Engineer: How does a small helical binder cover an oily patch that has charged and polar groups mixed in? That is the problem posed by this BTB domain-containing protein from Heteroderinae.

The target sequence is: MSKSDSLGGRMKRLLGTGDGADVHFLVEEGDEQELLPAHTQILMASSDVFEAMFRFDARNAKVAGAAGTVKEVKPVEVPDVEVGAFKTMLAFIYADDLRGLNGENAIAVLCAANKYDVDGLVKACVDFPKAKLSNVFIALVQARFLGKE

The starting minibinder is: MRREELERLAEELMREIREILRVFRRIGNPKGVMELFKYMFYELGDETGGDPEAREFVEILEEFVEEELEEFAEDHEDESFRRFLEAFRRRRQ

This is the structural model for those sequences.
Amino acid sequence: MSKSDSLGGRMKRLLGTGDGADVHFLVEEGDEQELLPAHTQILMASSDVFEAMFRFDARNAKVAGAAGTVKEVKPVEVPDVEVGAFKTMLAFIYADDLRGLNGENAIAVLCAANKYDVDGLVKACVDFPKAKLSNVFIALVQARFLGKE
Amino acid sequence: MRREELERLAEELMREIREILRVFRRIGNPKGVMELFKYMFYELGDETGGDPEAREFVEILEEFVEEELEEFAEDHEDESFRRFLEAFRRRRQ
């Protein structure tokens, strides 16, 4: 696979291939679920929630290794977050990529971004309800003025 | 439009506003609420000042929104939000 000449493109390919992933998320909503590979160092750099989560897990893994116990690595469960919204959040974290964000999913993505304290994505998500309300407001005003041109 | 029709239109918009506020209340994001309603009322609303019917619609909508913002302020103590709500009330006087 050819490498992109942009850092963002390379980071998105890393996310897509999962090469070197050290964590997996089990993302479930309703009857939809998906296992998503990710990279804790990247997540921790972008989110205090992920930082706290993985700092604690690293400490626990060190203690378990010292005791000589090998435990099966379990995926991190992500209940009540839409799979598409979680993927959109990951694309933003890895590459500042908002191309998956739209008016139909903005609320779902906002919930994901807030759960994991991804402040830049929260701000981007708020722009959609702002635009929706302003468009409805402007359309009402213009419709009322059609006879006054 | 008669006032009753303007109130009906405002209630339709309020259904979407209440849904958005429910999310922001759950996640505790007063800054997002302030940004949304500053843009809507202080920028877009001010542009309707030349038409009495549009102004009446905005005033009805502000009345409905103020009730929701008061509930939001009770659930989320935030100094910037409190000052925003006070300014919002004074604007309507």
């Amino acid at each position: 696979m050819s490498k992109s000449d942009s850092l963002g493109g390379r980071m998105k390919r890393l996310l897509g291939t999962g090469d070197g992933a050290d964590v997996h998320f089990l993302v479930e909503e309703g009857d939809e679920q998906e296992l998503l590979p990710a990279h804790t160092q990247i997540l921790m750099a972008s989110s205090d929630v992920f930082e706290a989560m993985f700092r604690f897990d690293a400490r626990n893994a060190k203690v378990a290794g010292a005791a000589g116990t090998v435990k099966e690595v379990k995926p991190v469960e992500v209940p009540d977050v839409e799979v598409g919204a979680f993927k959109t959040m990951l694309a933003f974290i890895y590459a500042d990529d908002l191309r998956g964000l739209n008016g139909e999913n903005a609320i779902a993505v906002l919930c994901a971004a807030n759960k994991y304290d991804v402040d830049g994505l929260v701000k981007a998500c708020v722009d959609f309800p702002k635009a929706k309300l302003s468009n409805v407001f402007i359309a009402l005003v213009q419709a009322r003025f059609l006879g006054k041109e | 439009m008669r006032r009753e029709e303007l109130e009906r239109l405002a209630e339709e918009l309020m259904r979407e506003i209440r849904e958005i506020l429910r999310v922001f209340r759950r996640i505790g994001n007063p800054k997002g609420v302030m940004e949304l309603f500053k843009y809507m009322f202080y920028e877009l609303g001010d542009e309707t000042g030349g038409d009495p019917e549009a102004r009446e619609f905005v005033e009805i909508l502000e009345e409905f929104v103020e009730e929701e913002l008061e509930e939001f302020a009770e659930d989320h103590e935030d100094e910037s939000f409190r000052r925003f709500l006070e300014a919002f009330r004074r604007r309507r006087q």

Analyst: Every structure and binding effect here is computed, and none of these binders has been made or assayed. Residues we number above 100 belong to the target, and the rest to the binder. Three binder helices reach a mostly helical surface, where L110, L133 and F137 lie near N114, K130 and K132. Each trial is compared with the parent, the best design so far.

Engineer: What does I20M/F24L/G50V do?

Analyst: Predicted affinity increases, making this the parent. In helix 1, M20 keeps P129 but releases L133, while L24 keeps L110 and adds V126. Loop position 50 has no steady contact either way. The pose shifts, and the I27 backbone gains a hydrogen bond to N114. More flexible side chains may fit better here, but no single substitution can be credited.

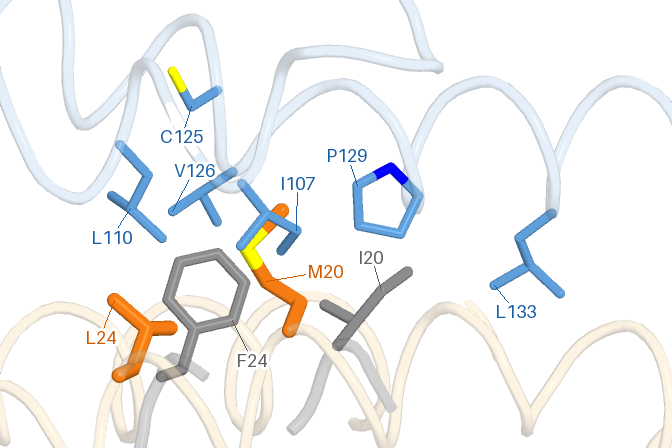
I20M and F24L near target L110, V126, P129 and L133, with old side chains gray, new ones orange and target residues blue. Only one of the repeated predictions is pictured each time, with dashes for its possible hydrogen bonds; the text follows the consensus of the predictions, so the two can differ.

Engineer: And F72M, in helix 3?

Analyst: It underperforms in silico, with no reliable pose. F72 has no steady target contact, so the interface offers no explanation. Its ring may support the binder's own fold.

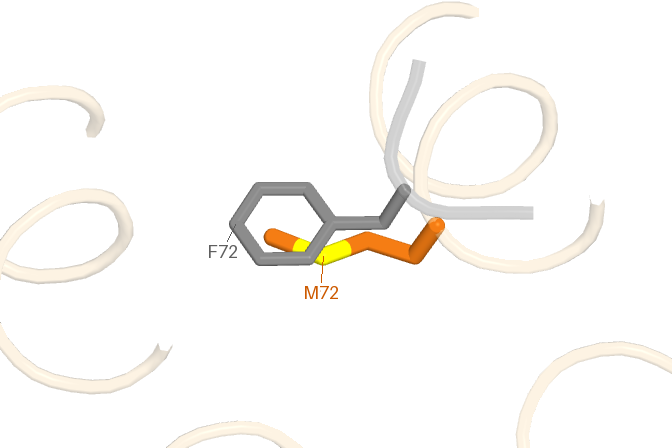
F72M, with no target residue close enough to draw.

Engineer: What about L36D, in helix 2?

Analyst: Predicted affinity decreases sharply, and the binding mode becomes uncertain. L36 rests against V126 and K130. Aspartate might seem a partner for that lysine, but it probably pays heavily for shedding water while leaving the valine poorly covered.

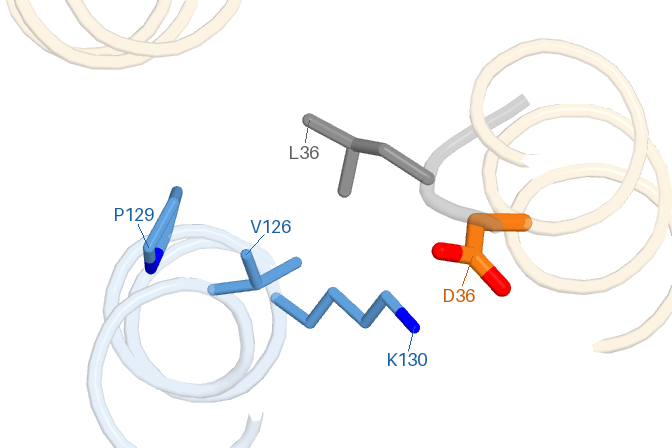
L36D beside target V126, P129 and K130.

Engineer: How does the loop substitution N29G fare?

Analyst: It underperforms by a wide margin in silico. N29 hydrogen-bonds to N114, and the variant yields no dependable pose. Glycine removes the bonding amide and may also loosen the loop.

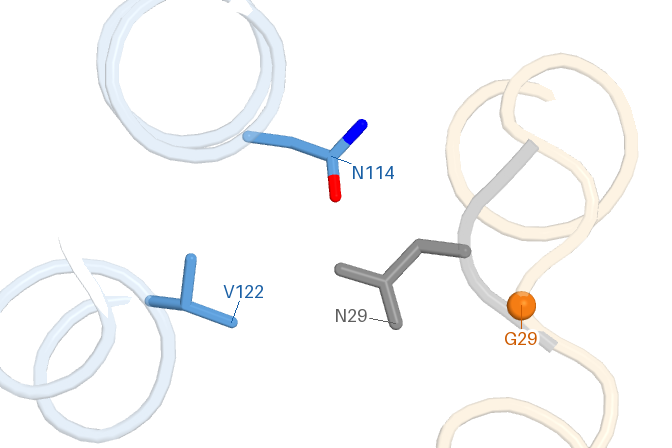
N29G near target N114 and V122.

Engineer: What happens with L61W in helix 3?

Analyst: Predicted affinity decreases. L61 only grazes L133, whereas tryptophan lies against L133 and F137. Elsewhere L6 gains A139, but L9 loses V136 and V58 loses F137. The bulky ring may make its contacts by displacing others.

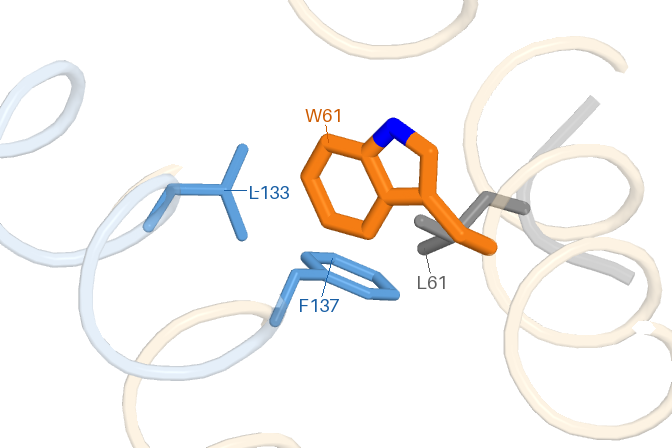
L61W beside target L133 and F137.

Engineer: And L9V/E19S/I27V, all in helix 1?

Analyst: The combination underperforms in silico and has no trustworthy pose. In the parent, L9 meets V136, E19 brushes I107, and I27 sits against L110 and N114. Shorter side chains may leave gaps, though their effects cannot be separated.

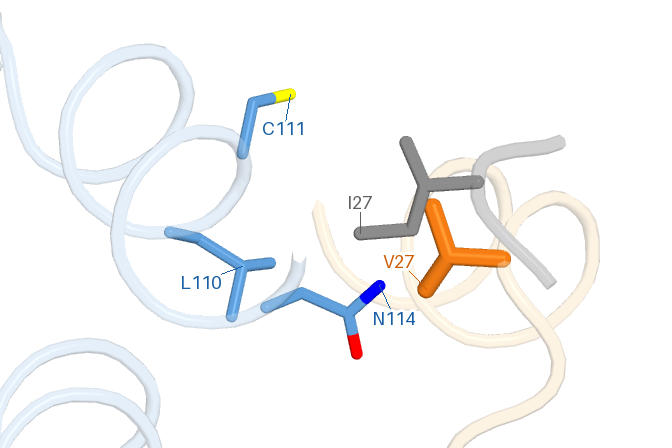
I27V near target L110, C111 and N114.

Engineer: What does Y39F do in helix 2?

Analyst: It outperforms the parent in silico and replaces it. Tyrosine hydrogen-bonds to S134 and the K130 backbone. Phenylalanine gives up those bonds, stays against K130 and adds L133, while E47 picks up F137 and D51 picks up R144. The hydroxyl's bonds may not repay the cost of taking it out of water.

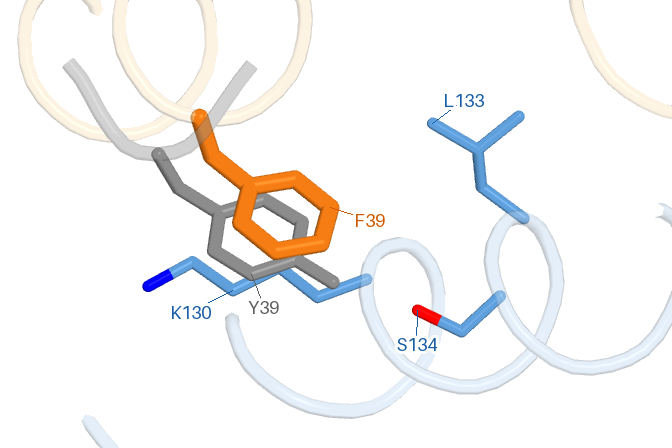
Y39F beside target K130, L133 and S134.

Engineer: How about L13F in helix 1?

Analyst: Predicted affinity decreases. Leucine touches K132 and L133, but phenylalanine retains only L133. Although I17 gains P129, L36 loses K130. A broad, rigid ring seems to fit this spot less well.

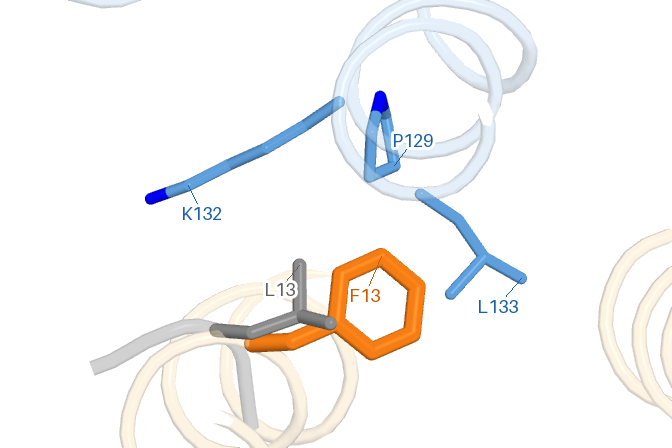
L13F near target P129, K132 and L133.

Engineer: And E16Y, one turn along?

Analyst: This variant underperforms in silico. Tyrosine still lies against K132 but cannot form glutamate's salt bridge. The pose shifts, the I27 and N29 hydrogen bonds to N114 disappear, and L36 leaves K130. The charge pair may help hold the binder in register.

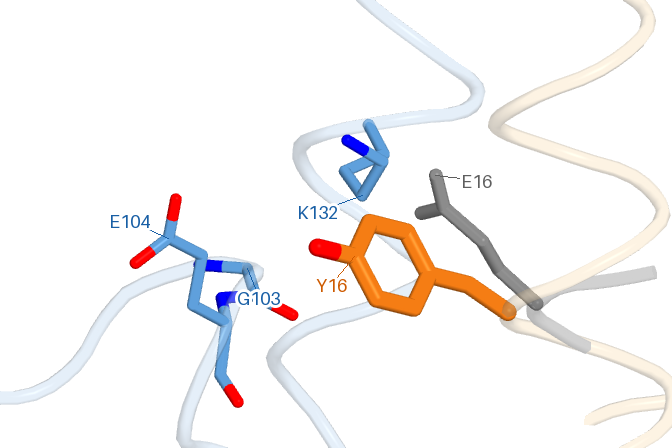
E16Y near target G103, E104 and K132.

Engineer: What comes of N29M?

Analyst: A large decrease in predicted affinity, with no convincing pose. Methionine cannot reproduce the amide's hydrogen bond to N114. Together with the glycine result, that suggests this position needs polar bonding more than bulk.

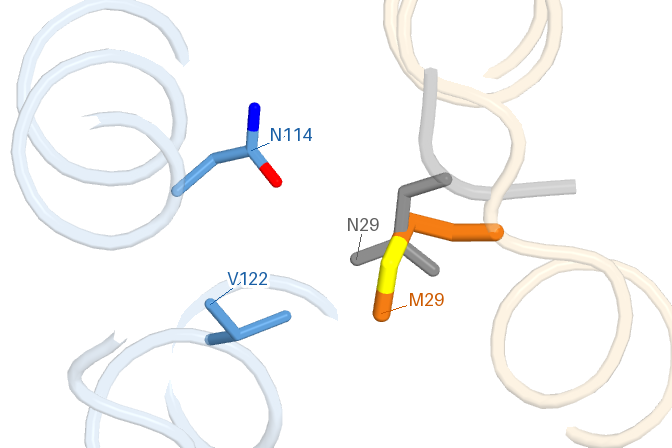
N29M near target N114 and V122.

Engineer: What about E47F in helix 2?

Analyst: Predicted affinity is essentially unchanged, so the parent stays. Glutamate already touches F137, and phenylalanine adds V141. That extra nonpolar contact brings no evident benefit.

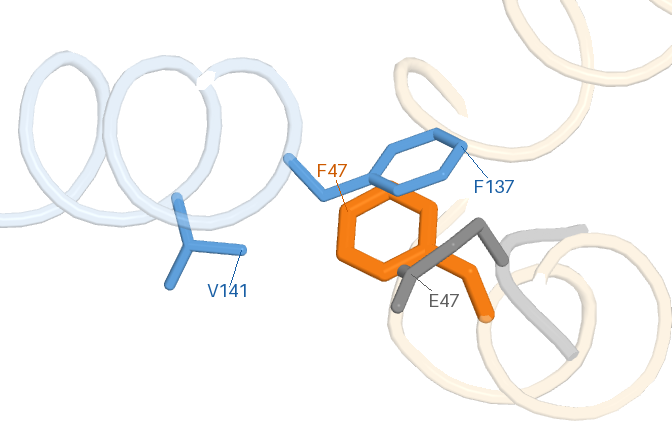
E47F beside target F137 and V141.

Engineer: And G32E, in the same helix?

Analyst: Predicted affinity increases, and the substitution carries forward. Glycine has no steady contact, whereas glutamate lies against V122 and forms a salt bridge with K123. M20 also gains V126, and L13 gains V136. These gains apparently outweigh the nearby negative charge of D119 and some losses, including the D51 bridge to R144. Replacing glycine may also steady the helix.

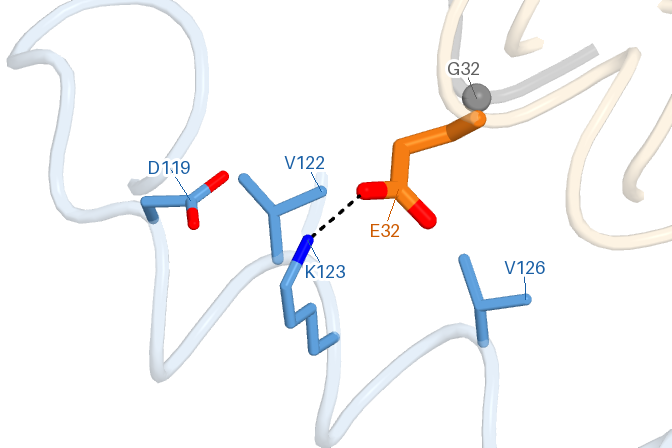
G32E among target D119, V122, K123 and V126.

Engineer: How does V23A/E43Q/V50I compare?

Analyst: It outperforms the parent in silico and takes its place. A23 in helix 1 still touches I107, and Q43 in helix 2 keeps glutamate's L133 contact and hydrogen bond to S134. I50 loses the F137 contact that valine has in the parent. The contacts do not explain the gain. A neutral amide may be easier to bury beside L133, but that effect is not isolated.

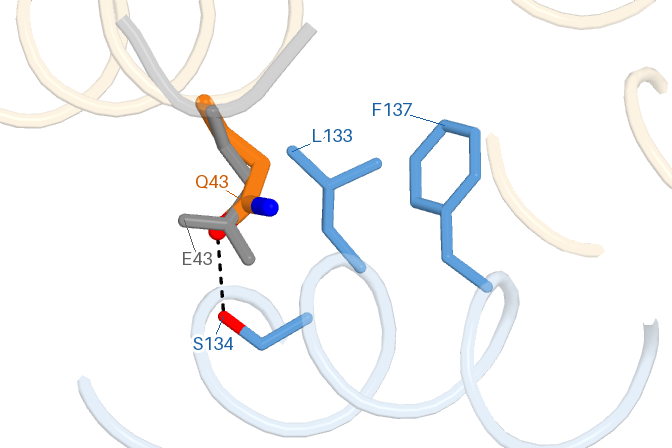
E43Q near target L133, S134 and F137.

Engineer: What does E47Y do?

Analyst: It performs about level with the parent in silico and is not kept. E47 now has no steady contact, while tyrosine reaches F137 and E53 gains R144. As with phenylalanine, a ring here makes little difference.

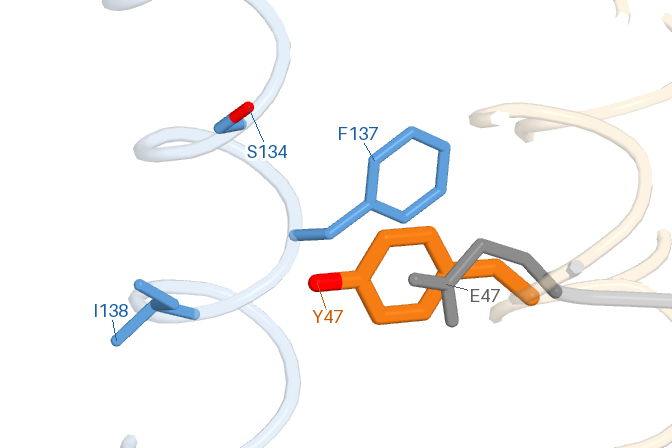
E47Y near target S134, F137 and I138.

Engineer: And E16L/I27L/M40T?

Analyst: Predicted affinity decreases steeply, and no pose is reliable. Leucine at 16 cannot form the K132 salt bridge, leucine at 27 reshapes the side chain facing L110 and N114, and threonine shortens the helix 2 residue that meets L133. The lost charge echoes E16Y, but any of these could contribute.

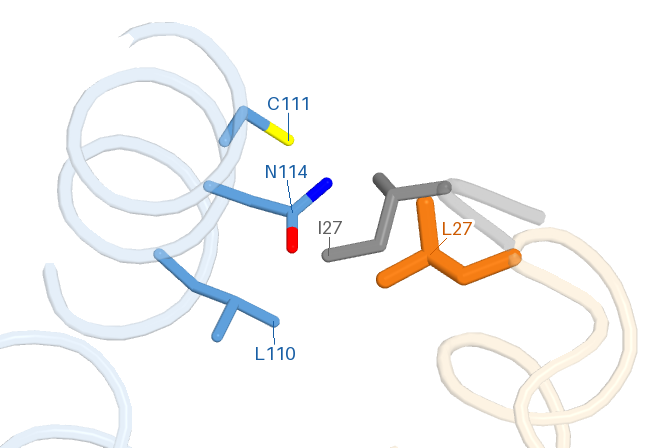
I27L near target L110, C111 and N114, with the variant laid onto the parent's pose.

Engineer: What about L13Q/N29R/E47Y?

Analyst: It underperforms in silico. Q13 keeps L133 and V136 but loses K132, and Y47 reaches F137. R29 retains a hydrogen bond to N114, touches V122 and forms a salt bridge with D119. Meanwhile, E32 loses its K123 bridge and I27 its backbone bond to N114. Since E47Y alone is neutral, the likelier causes are a polar glutamine in an oily spot or arginine disturbing its neighbours.

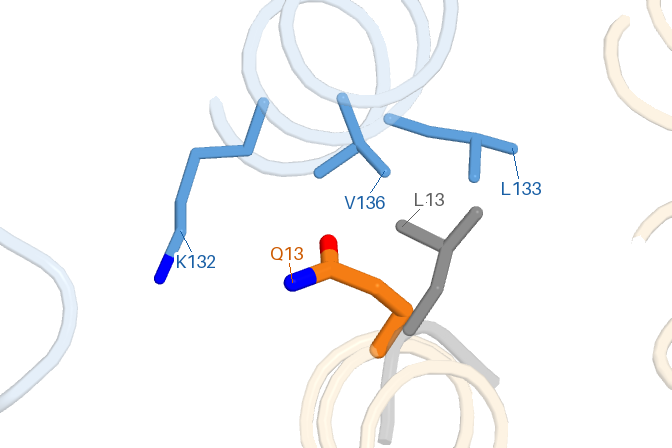
L13Q beside target K132, L133 and V136.

Engineer: How does N29M/F39L/Q43Y fare?

Analyst: It underperforms heavily in silico. M29 trades the N114 hydrogen bond for contact with V122, and the I27 backbone bond goes too. L39 keeps K130 and L133, while Y43 keeps L133 and the S134 bond and adds F137. N29M alone is very damaging in an earlier parent, so it is the main suspect, though the others may contribute.

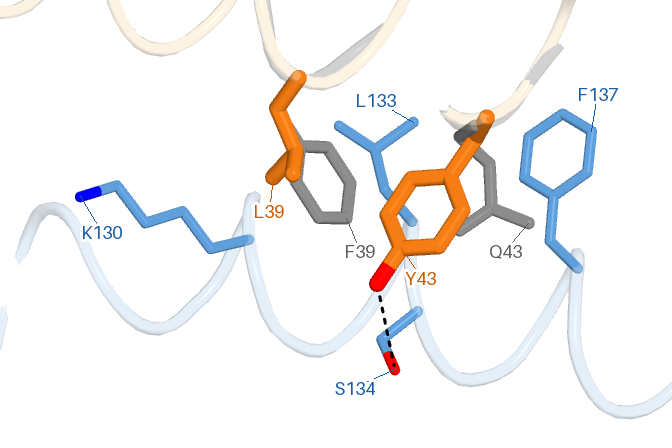
Q43Y and F39L near target K130, L133, S134 and F137, with the old binder laid onto the new pose.

Engineer: Which design is best overall?

Analyst: The one carrying I20M/V23A/F24L/G32E/Y39F/E43Q/G50I relative to the start. Its predicted affinity is far higher than the starting design's, and its interface is modelled with confidence.

Its sequence is: MRREELERLAEELMREIREMLRALRRIGNPKEVMELFKFMFYQLGDETGIDPEAREFVEILEEFVEEELEEFAEDHEDESFRRFLEAFRRRRQ

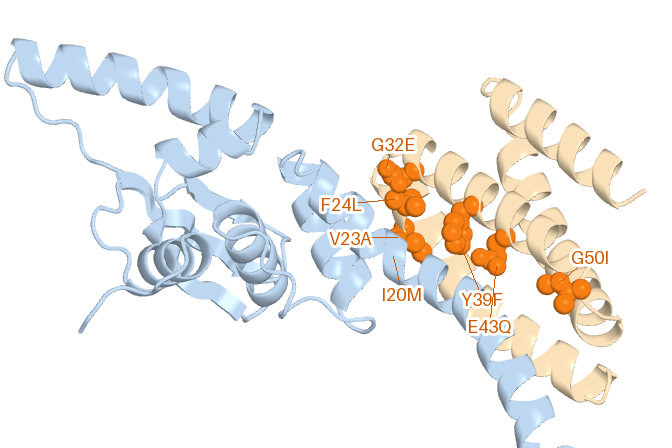
The final complex, with the target pale blue, the binder pale orange and side chains that differ from the start as orange spheres.

Engineer: So what does this target want from a binder?

Analyst: The predictions favor a close-fitting nonpolar centre. L13, F39 and M40 gather on L133, while M20, L24 and L36 cover V126, and L24 and I27 meet L110. Further along, L44 rests on F137 and F57 on L140. Position 39 does better with phenylalanine than tyrosine, and position 13 with leucine than phenylalanine.

Around that centre, they favor matched polar partners: glutamate at 16 for K132, glutamate at 32 for K123, and asparagine at 29, joined by the I27 backbone, for N114. The best design also has Q43 bonding to S134 and E53 pairing with K148, though neither contact is tested alone.

The predictions argue against aspartate at 36, bulky rings at 13, 16 or 61, glycine or methionine at 29, and methionine in place of F72. Rings at 47 add contact without predicted benefit, so an added contact is best judged alongside whatever it displaces.